# Mutating a nanobody against probable prefoldin subunit 6

The surface this nanobody covered on its target, probable prefoldin subunit 6 from Protostomia, consisted of two short β-strands, the loops around them and the neighbouring helices. Nothing was tested at the bench: all structures and effects on binding were computed.

Target sequence: MKQSNSDRRRGSLPPPSEKYHKALTQRQQLDGQLNENTAVKQELDLLKSGGEVYKLIGPVLVKQDLEEAKQNVTKRMDYIRSELKRTDDLLSGLDKKQDAHRESISKLQQQYQQAQVKASMKT

Starting nanobody (VHH): EVQLLESGGGEVQPGGSLRLSCAASGFTFSSTWMSWYRQAPGKQREWVSTINTDGNTYYAESVKGRFTISRDNAKNTLYLQMSSLRAEDTAVYYCAKMTALGLGIIIIPSSWGQGTLVTVKP

Residues are numbered sequentially along each chain, not by an antibody scheme. At the start, the binder's CDR3 lay along a target strand, with I105 and I107 making backbone hydrogen bonds to target L56 and Y54, respectively. Binder L101 rested against the target helix at V40 and E43. From the framework, Y37 met target Y54, W47 covered target V60 and L61, and R45 formed a salt bridge with target E52. Each step below was made on the best design so far and compared with it.

## Step 1: I106→V and S110→G

The model's verdict on I106→V with S110→G, both in CDR3, was improved binding. Binder I106 had only grazed the target, whereas V106 made a backbone hydrogen bond with target Y54 and packed against L61. S110 had had no steady contact, while G110 brushed target G50 and G51.

The pose shifted too. Binder I105 and I107 lost their backbone bonds and R45 its salt bridge, while L103 gained contacts with target N37, V40 and K55. This suggested that CDR3 had slipped into a more favourable register along the strand, though neither mutation could be credited alone. Both were carried forward.

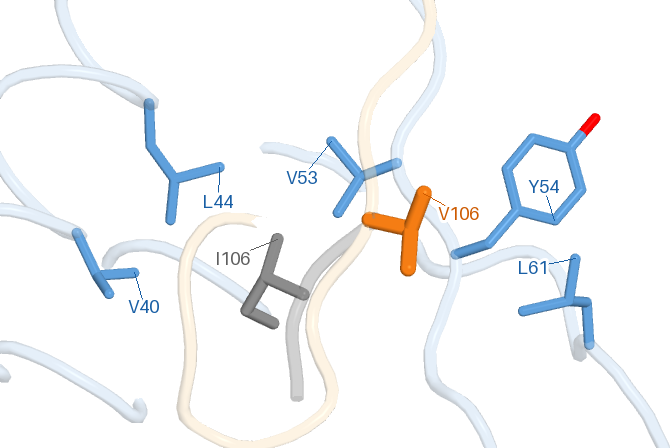
Binder I106→V, with the old side chain in gray, the new one in orange, and target V40, L44, V53, Y54 and L61 in blue. These views use one predicted model apiece and draw its polar contacts as dashes; a bond that most other predictions lack is treated as absent in the text.

## Step 2: M98→W and G104→E

In this model, M98→W with G104→E appeared to leave the nanobody far worse at binding. In CDR3, M98 had packed against target L61, and G104 had shared a backbone hydrogen bond with target L56. The variant could not be placed reliably, so there were no new contacts to interpret. Either larger side chain may have crowded the interface.

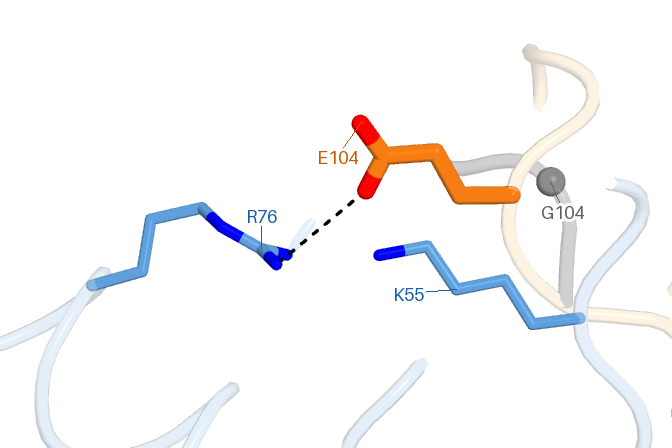
Binder G104→E, shown with target K55 and R76.

## Step 3: P109→R

For the P109→R variant, binding was expected to be much stronger than that of the best design so far. The CDR3 proline had made only glancing contact with target L47 and G51, while arginine formed a salt bridge with target E43. The charge pair was the visible change, but removing proline also frees the backbone, which may have mattered beside a paired strand. The mutation was kept.

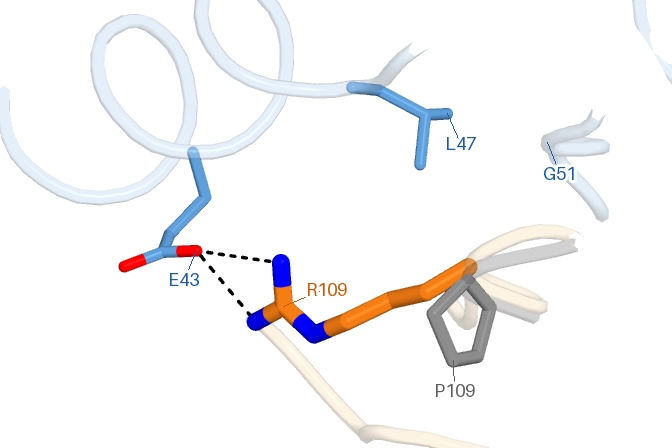
Binder P109→R near target E43, L47 and G51.

## Step 4: I108→Q

Predicted binding after I108→Q was tentatively improved. This CDR3 position kept its backbone hydrogen bond with target E52 but stopped packing against target Y54, and binder M98 lost its contact with target L61. Those losses did not explain a gain, although a polar side chain may have suited a partly exposed site. Q108 was carried forward.

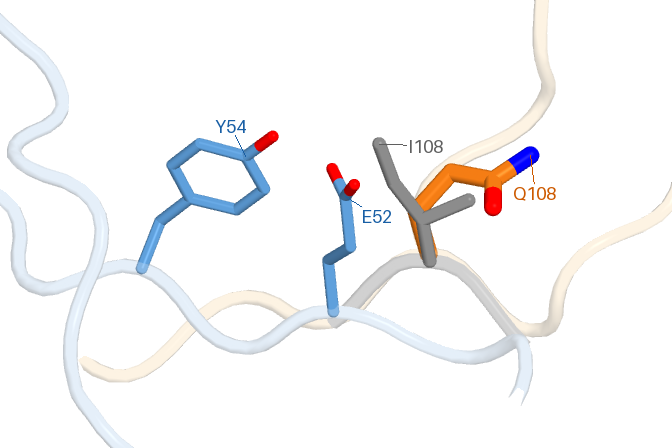
Binder I108→Q beside target E52 and Y54.

## Step 5: W33→Y

As a variant of the best design so far, W33→Y was modelled as a roughly equal binder. By then this CDR1 tryptophan only skimmed target L56, and tyrosine made no steady contact, so there was probably little to lose. W33 stayed.

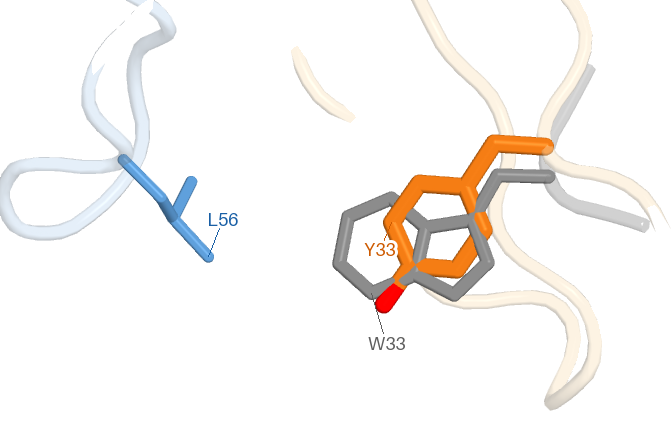
Binder W33→Y with target L56.

## Step 6: T50→K and R109→Y

Introducing T50→K and R109→Y sharply lowered predicted affinity. In CDR2, T50 had packed against target L61, but lysine found no steady partner. Y109 traded the salt bridge with target E43 for packing on target L47. The framework contacts also changed: binder Y37 left target Y54 for L61, and binder W47 lost target V60, which binder Q44 picked up.

A long, charged side chain beside a hydrophobic patch was a plausible cause, but the tyrosine could have contributed. Neither mutation was kept.

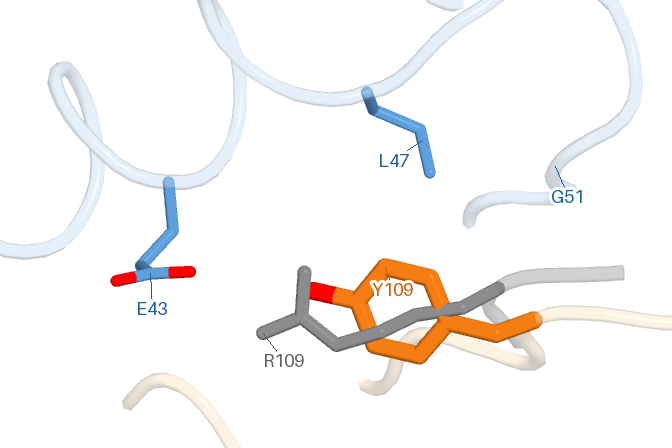
Binder R109→Y near target E43, L47 and G51.

## Step 7: L101→F and G110→P

For L101→F with G110→P, the model returned greatly impaired binding. In CDR3, L101 had packed against target V40, E43 and L44, and phenylalanine kept only the first two. P110 pressed more closely on target G50 and G51 than glycine had. Despite some new contacts with the helix, binder W47 lost target V60 and binder I107 lost target V53. The ring may have fitted the helix poorly, or proline may have strained the loop. The pair was dropped.

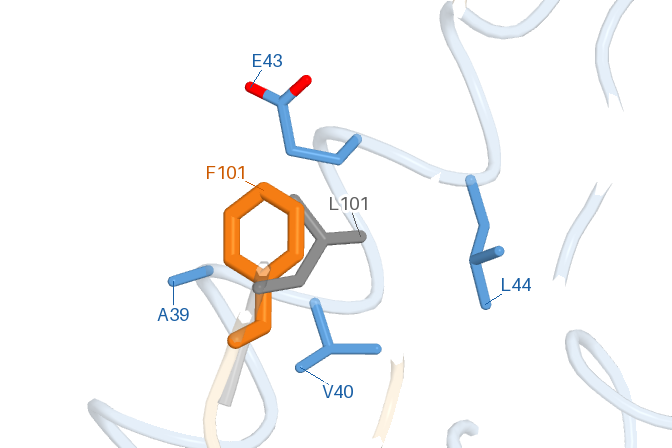
Binder L101→F against target A39, V40, E43 and L44.

## Step 8: L101→Y

On its own, L101→Y appeared in the model to make the nanobody a worse binder. Tyrosine kept contact with target V40 and E43 and added a hydrogen bond to E43, but like phenylalanine it missed L44. Branched leucine probably matched this helical surface better than a flat ring did, even one offering an extra hydrogen bond. L101 was retained.

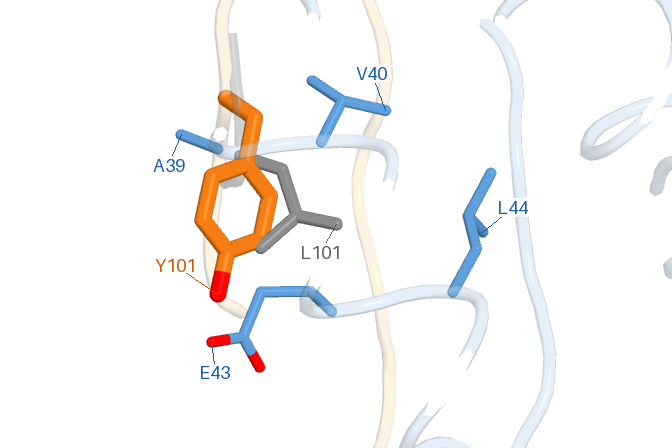
Binder L101→Y against target A39, V40, E43 and L44.

## Step 9: Y58→L and L101→Y

With Y58→L and L101→Y together, expected binding was weaker than for the best design so far. In CDR2, L58 preserved tyrosine's packing on target L56 and P59 and added L61, while binder T50 lost its own contact with L61. Y101 behaved as before. Since L101→Y alone had already been unfavourable, the simplest reading was that L58 failed to rescue it. Neither was kept.

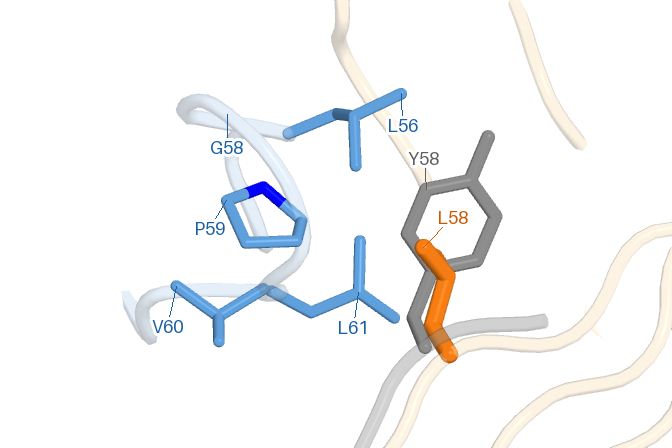
Binder Y58→L beside target L56, G58, P59, V60 and L61.

## Step 10: Y58→S and L103→I

After Y58→S and L103→I, computed binding was tentatively unchanged. Serine gave up target L56 but still touched P59 and hydrogen-bonded to its backbone, while binder W33 now packed on L56. In CDR3, I103 kept leucine's contacts with target E36, N37 and V40 but lost the backbone bond to K55, and binder L101 lost target L44. Gains and losses may have cancelled, and the pair was not adopted.

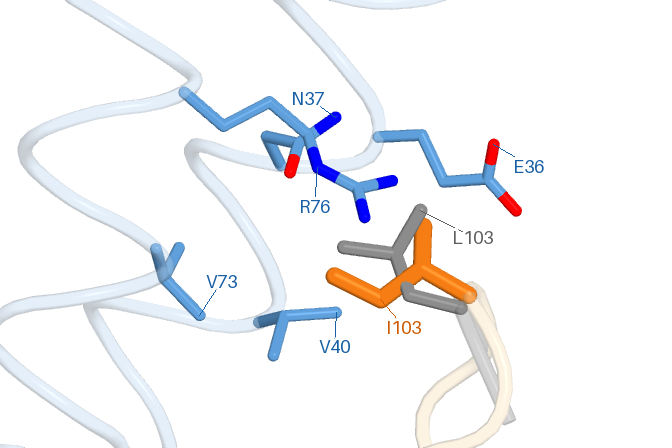
Binder L103→I among target E36, N37, V40, V73 and R76.

## Step 11: T50→S

The T50→S variant was predicted to bind about as well as the best design so far. Without threonine's methyl group, the side chain only brushed target L61, but binder M98 regained its packing there, perhaps compensating. T50 stayed.

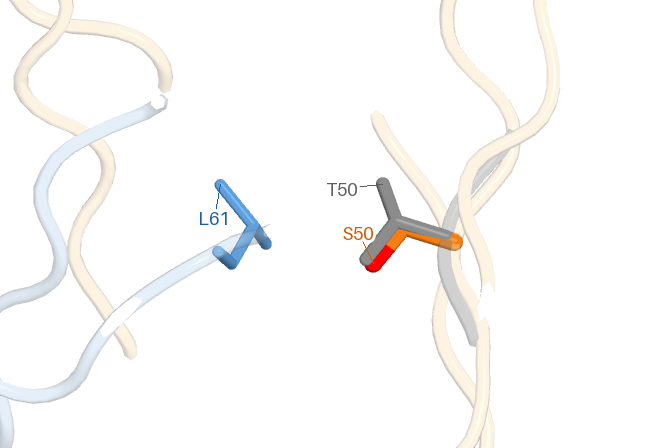
Binder T50→S next to target L61.

## Step 12: G102→R

Putting G102→R into CDR3 left modelled affinity about where it was. Glycine had lightly touched target E36 and V40. Arginine formed a salt bridge with E36, while binder L101 slipped off target L44. An exposed charge pair often yields little because both partners must shed water, which may have applied here. The mutation was not kept.

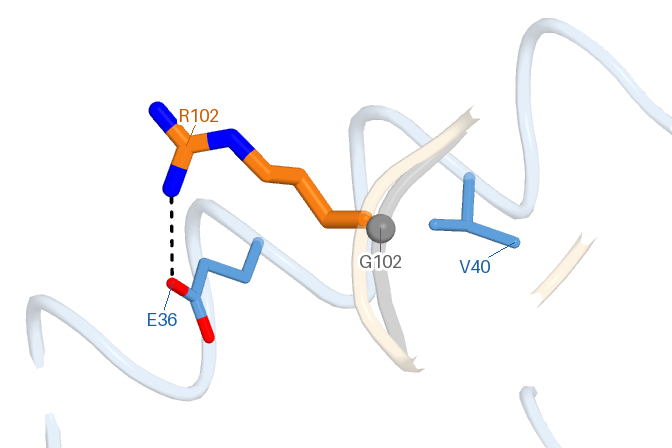
Binder G102→R near target E36 and V40.

## Step 13: L101→G and V106→I

The prediction for L101→G with V106→I was severely impaired binding. Glycine reduced leucine's packing on target V40, E43 and L44 to a faint touch on V40. Isoleucine, the starting residue at 106, held the backbone bond with target Y54 but lost L61. Binder I107 also left target V53 and gained E43 and L44. Lost hydrophobic packing at either mutated site could have been responsible, and both changes were discarded.

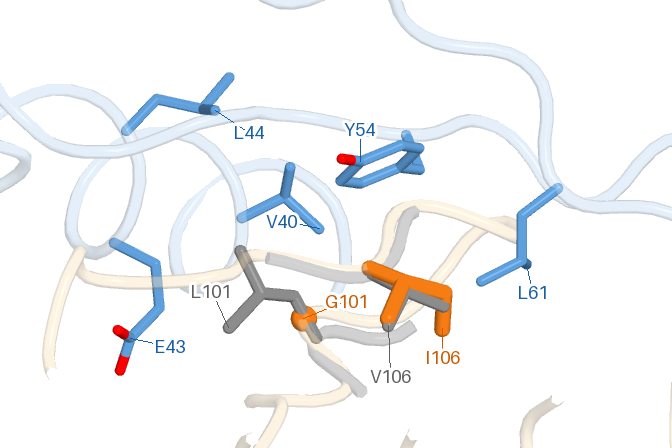
Binder V106→I and L101→G with target V40, E43, L44, Y54 and L61.

## Step 14: I105→E

In the model, I105→E seemed to leave the nanobody worse at binding. This CDR3 isoleucine had sat loosely among target V40, L44, V53, Y54, K55 and V73, where strand meets helices. Glutamate made a salt bridge with K55, but that probably did not repay the cost of placing a charge in mostly nonpolar surroundings. I105 stayed.

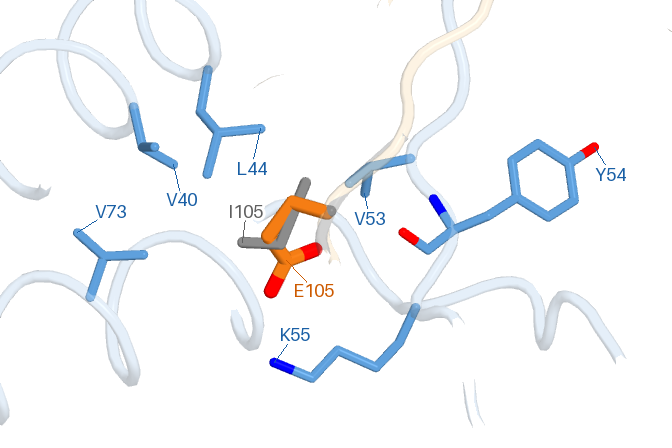
Binder I105→E among target V40, L44, V53, Y54, K55 and V73.

## Step 15: I105→P

The I105→P variant was expected to bind more weakly than the best design so far. Proline retained light contact only with target V40, V53 and Y54. Two nearby backbone hydrogen bonds disappeared, from binder L103 to target K55 and from binder G104 to target L56. Proline's constrained backbone likely distorted the strand pairing, and it was not kept.

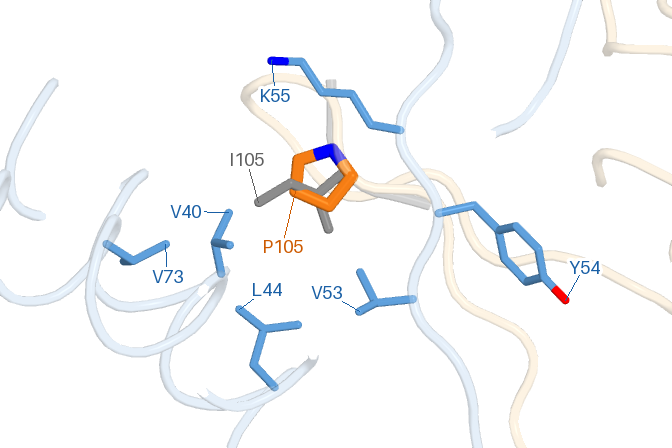
Binder I105→P among target V40, L44, V53, Y54, K55 and V73.

## Step 16: Q108→K

Binding after Q108→K was provisionally predicted to be unchanged. Lysine made the same backbone hydrogen bond with target E52 as glutamine, and no salt bridge appeared. A contact made through the backbone would plausibly tolerate either long, polar side chain. Q108 remained.

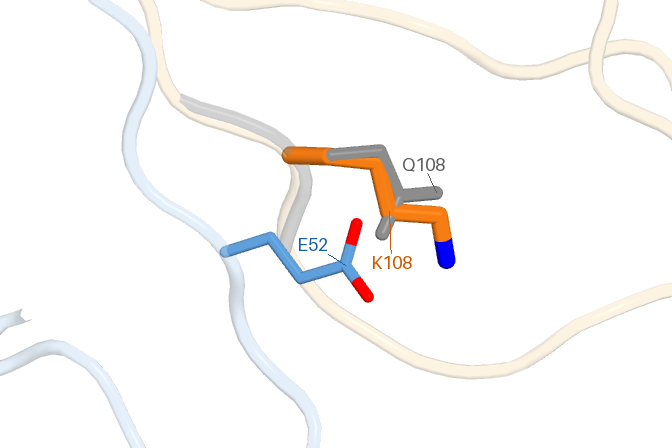
Binder Q108→K beside target E52.

## Step 17: R109→H

As a variant of the best design so far, R109→H was computed to be about as effective a binder. Histidine lost the salt bridge with target E43 and only grazed target L47 and G51, much as proline had. This suggested that the large gain in step 3 owed more to removing proline than to pairing charges. R109 was retained.

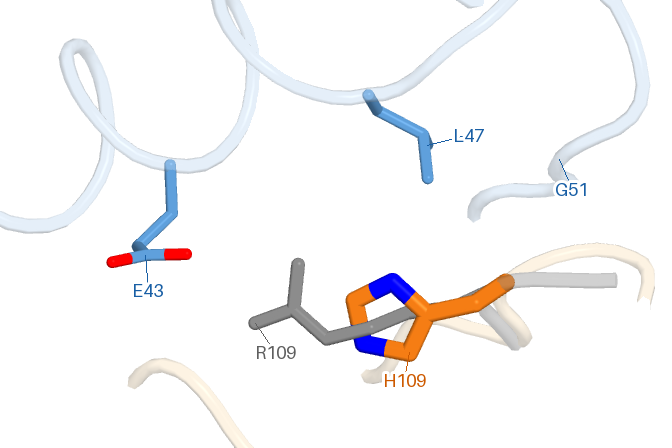
Binder R109→H near target E43, L47 and G51.

## The final design

The best design overall was the one from step 4, carrying I106→V, I108→Q, P109→R and S110→G, all in CDR3. It was predicted to bind far better than the starting nanobody, and its interface was modelled with confidence.

Final sequence: EVQLLESGGGEVQPGGSLRLSCAASGFTFSSTWMSWYRQAPGKQREWVSTINTDGNTYYAESVKGRFTISRDNAKNTLYLQMSSLRAEDTAVYYCAKMTALGLGIVIQRGSWGQGTLVTVKP

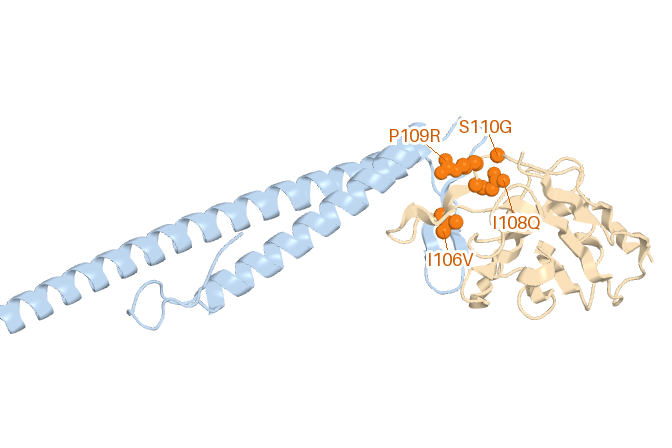
The whole final complex, with the target in pale blue, the binder in pale orange and the side chains that differ from the start as orange spheres.

## What this target wants from a binder

The predictions favoured a CDR3 paired with the target strand, with binder G104, V106 and Q108 making backbone hydrogen bonds to target L56, Y54 and E52, respectively. Aliphatic side chains supported that pairing: binder L101 and L103 lay on the target helix around V40, V106 on target L61, and I107 on target L47 and V53. Binder Y37 and M98 covered target Y54, while W47, T50 and Y58 covered the target patch formed by L56, P59, V60 and L61.

On the binder, the favoured choices were leucine at 101, isoleucine at 105, a small residue at 50, a long polar one at 108, and arginine or histidine at 109. Positions 33, 58, 102 and 103 tolerated some change. The predictions argued against proline at 105 or 109, glutamate at 105 and tyrosine at 101. Phenylalanine or glycine at 101, lysine at 50, proline at 110 and added bulk at 98 or 104 were also suspect, though seen only in double mutants. A new salt bridge or hydrogen bond was not enough by itself to improve predicted binding, so the safer course was to preserve the strand pairing and the hydrophobic fit around it.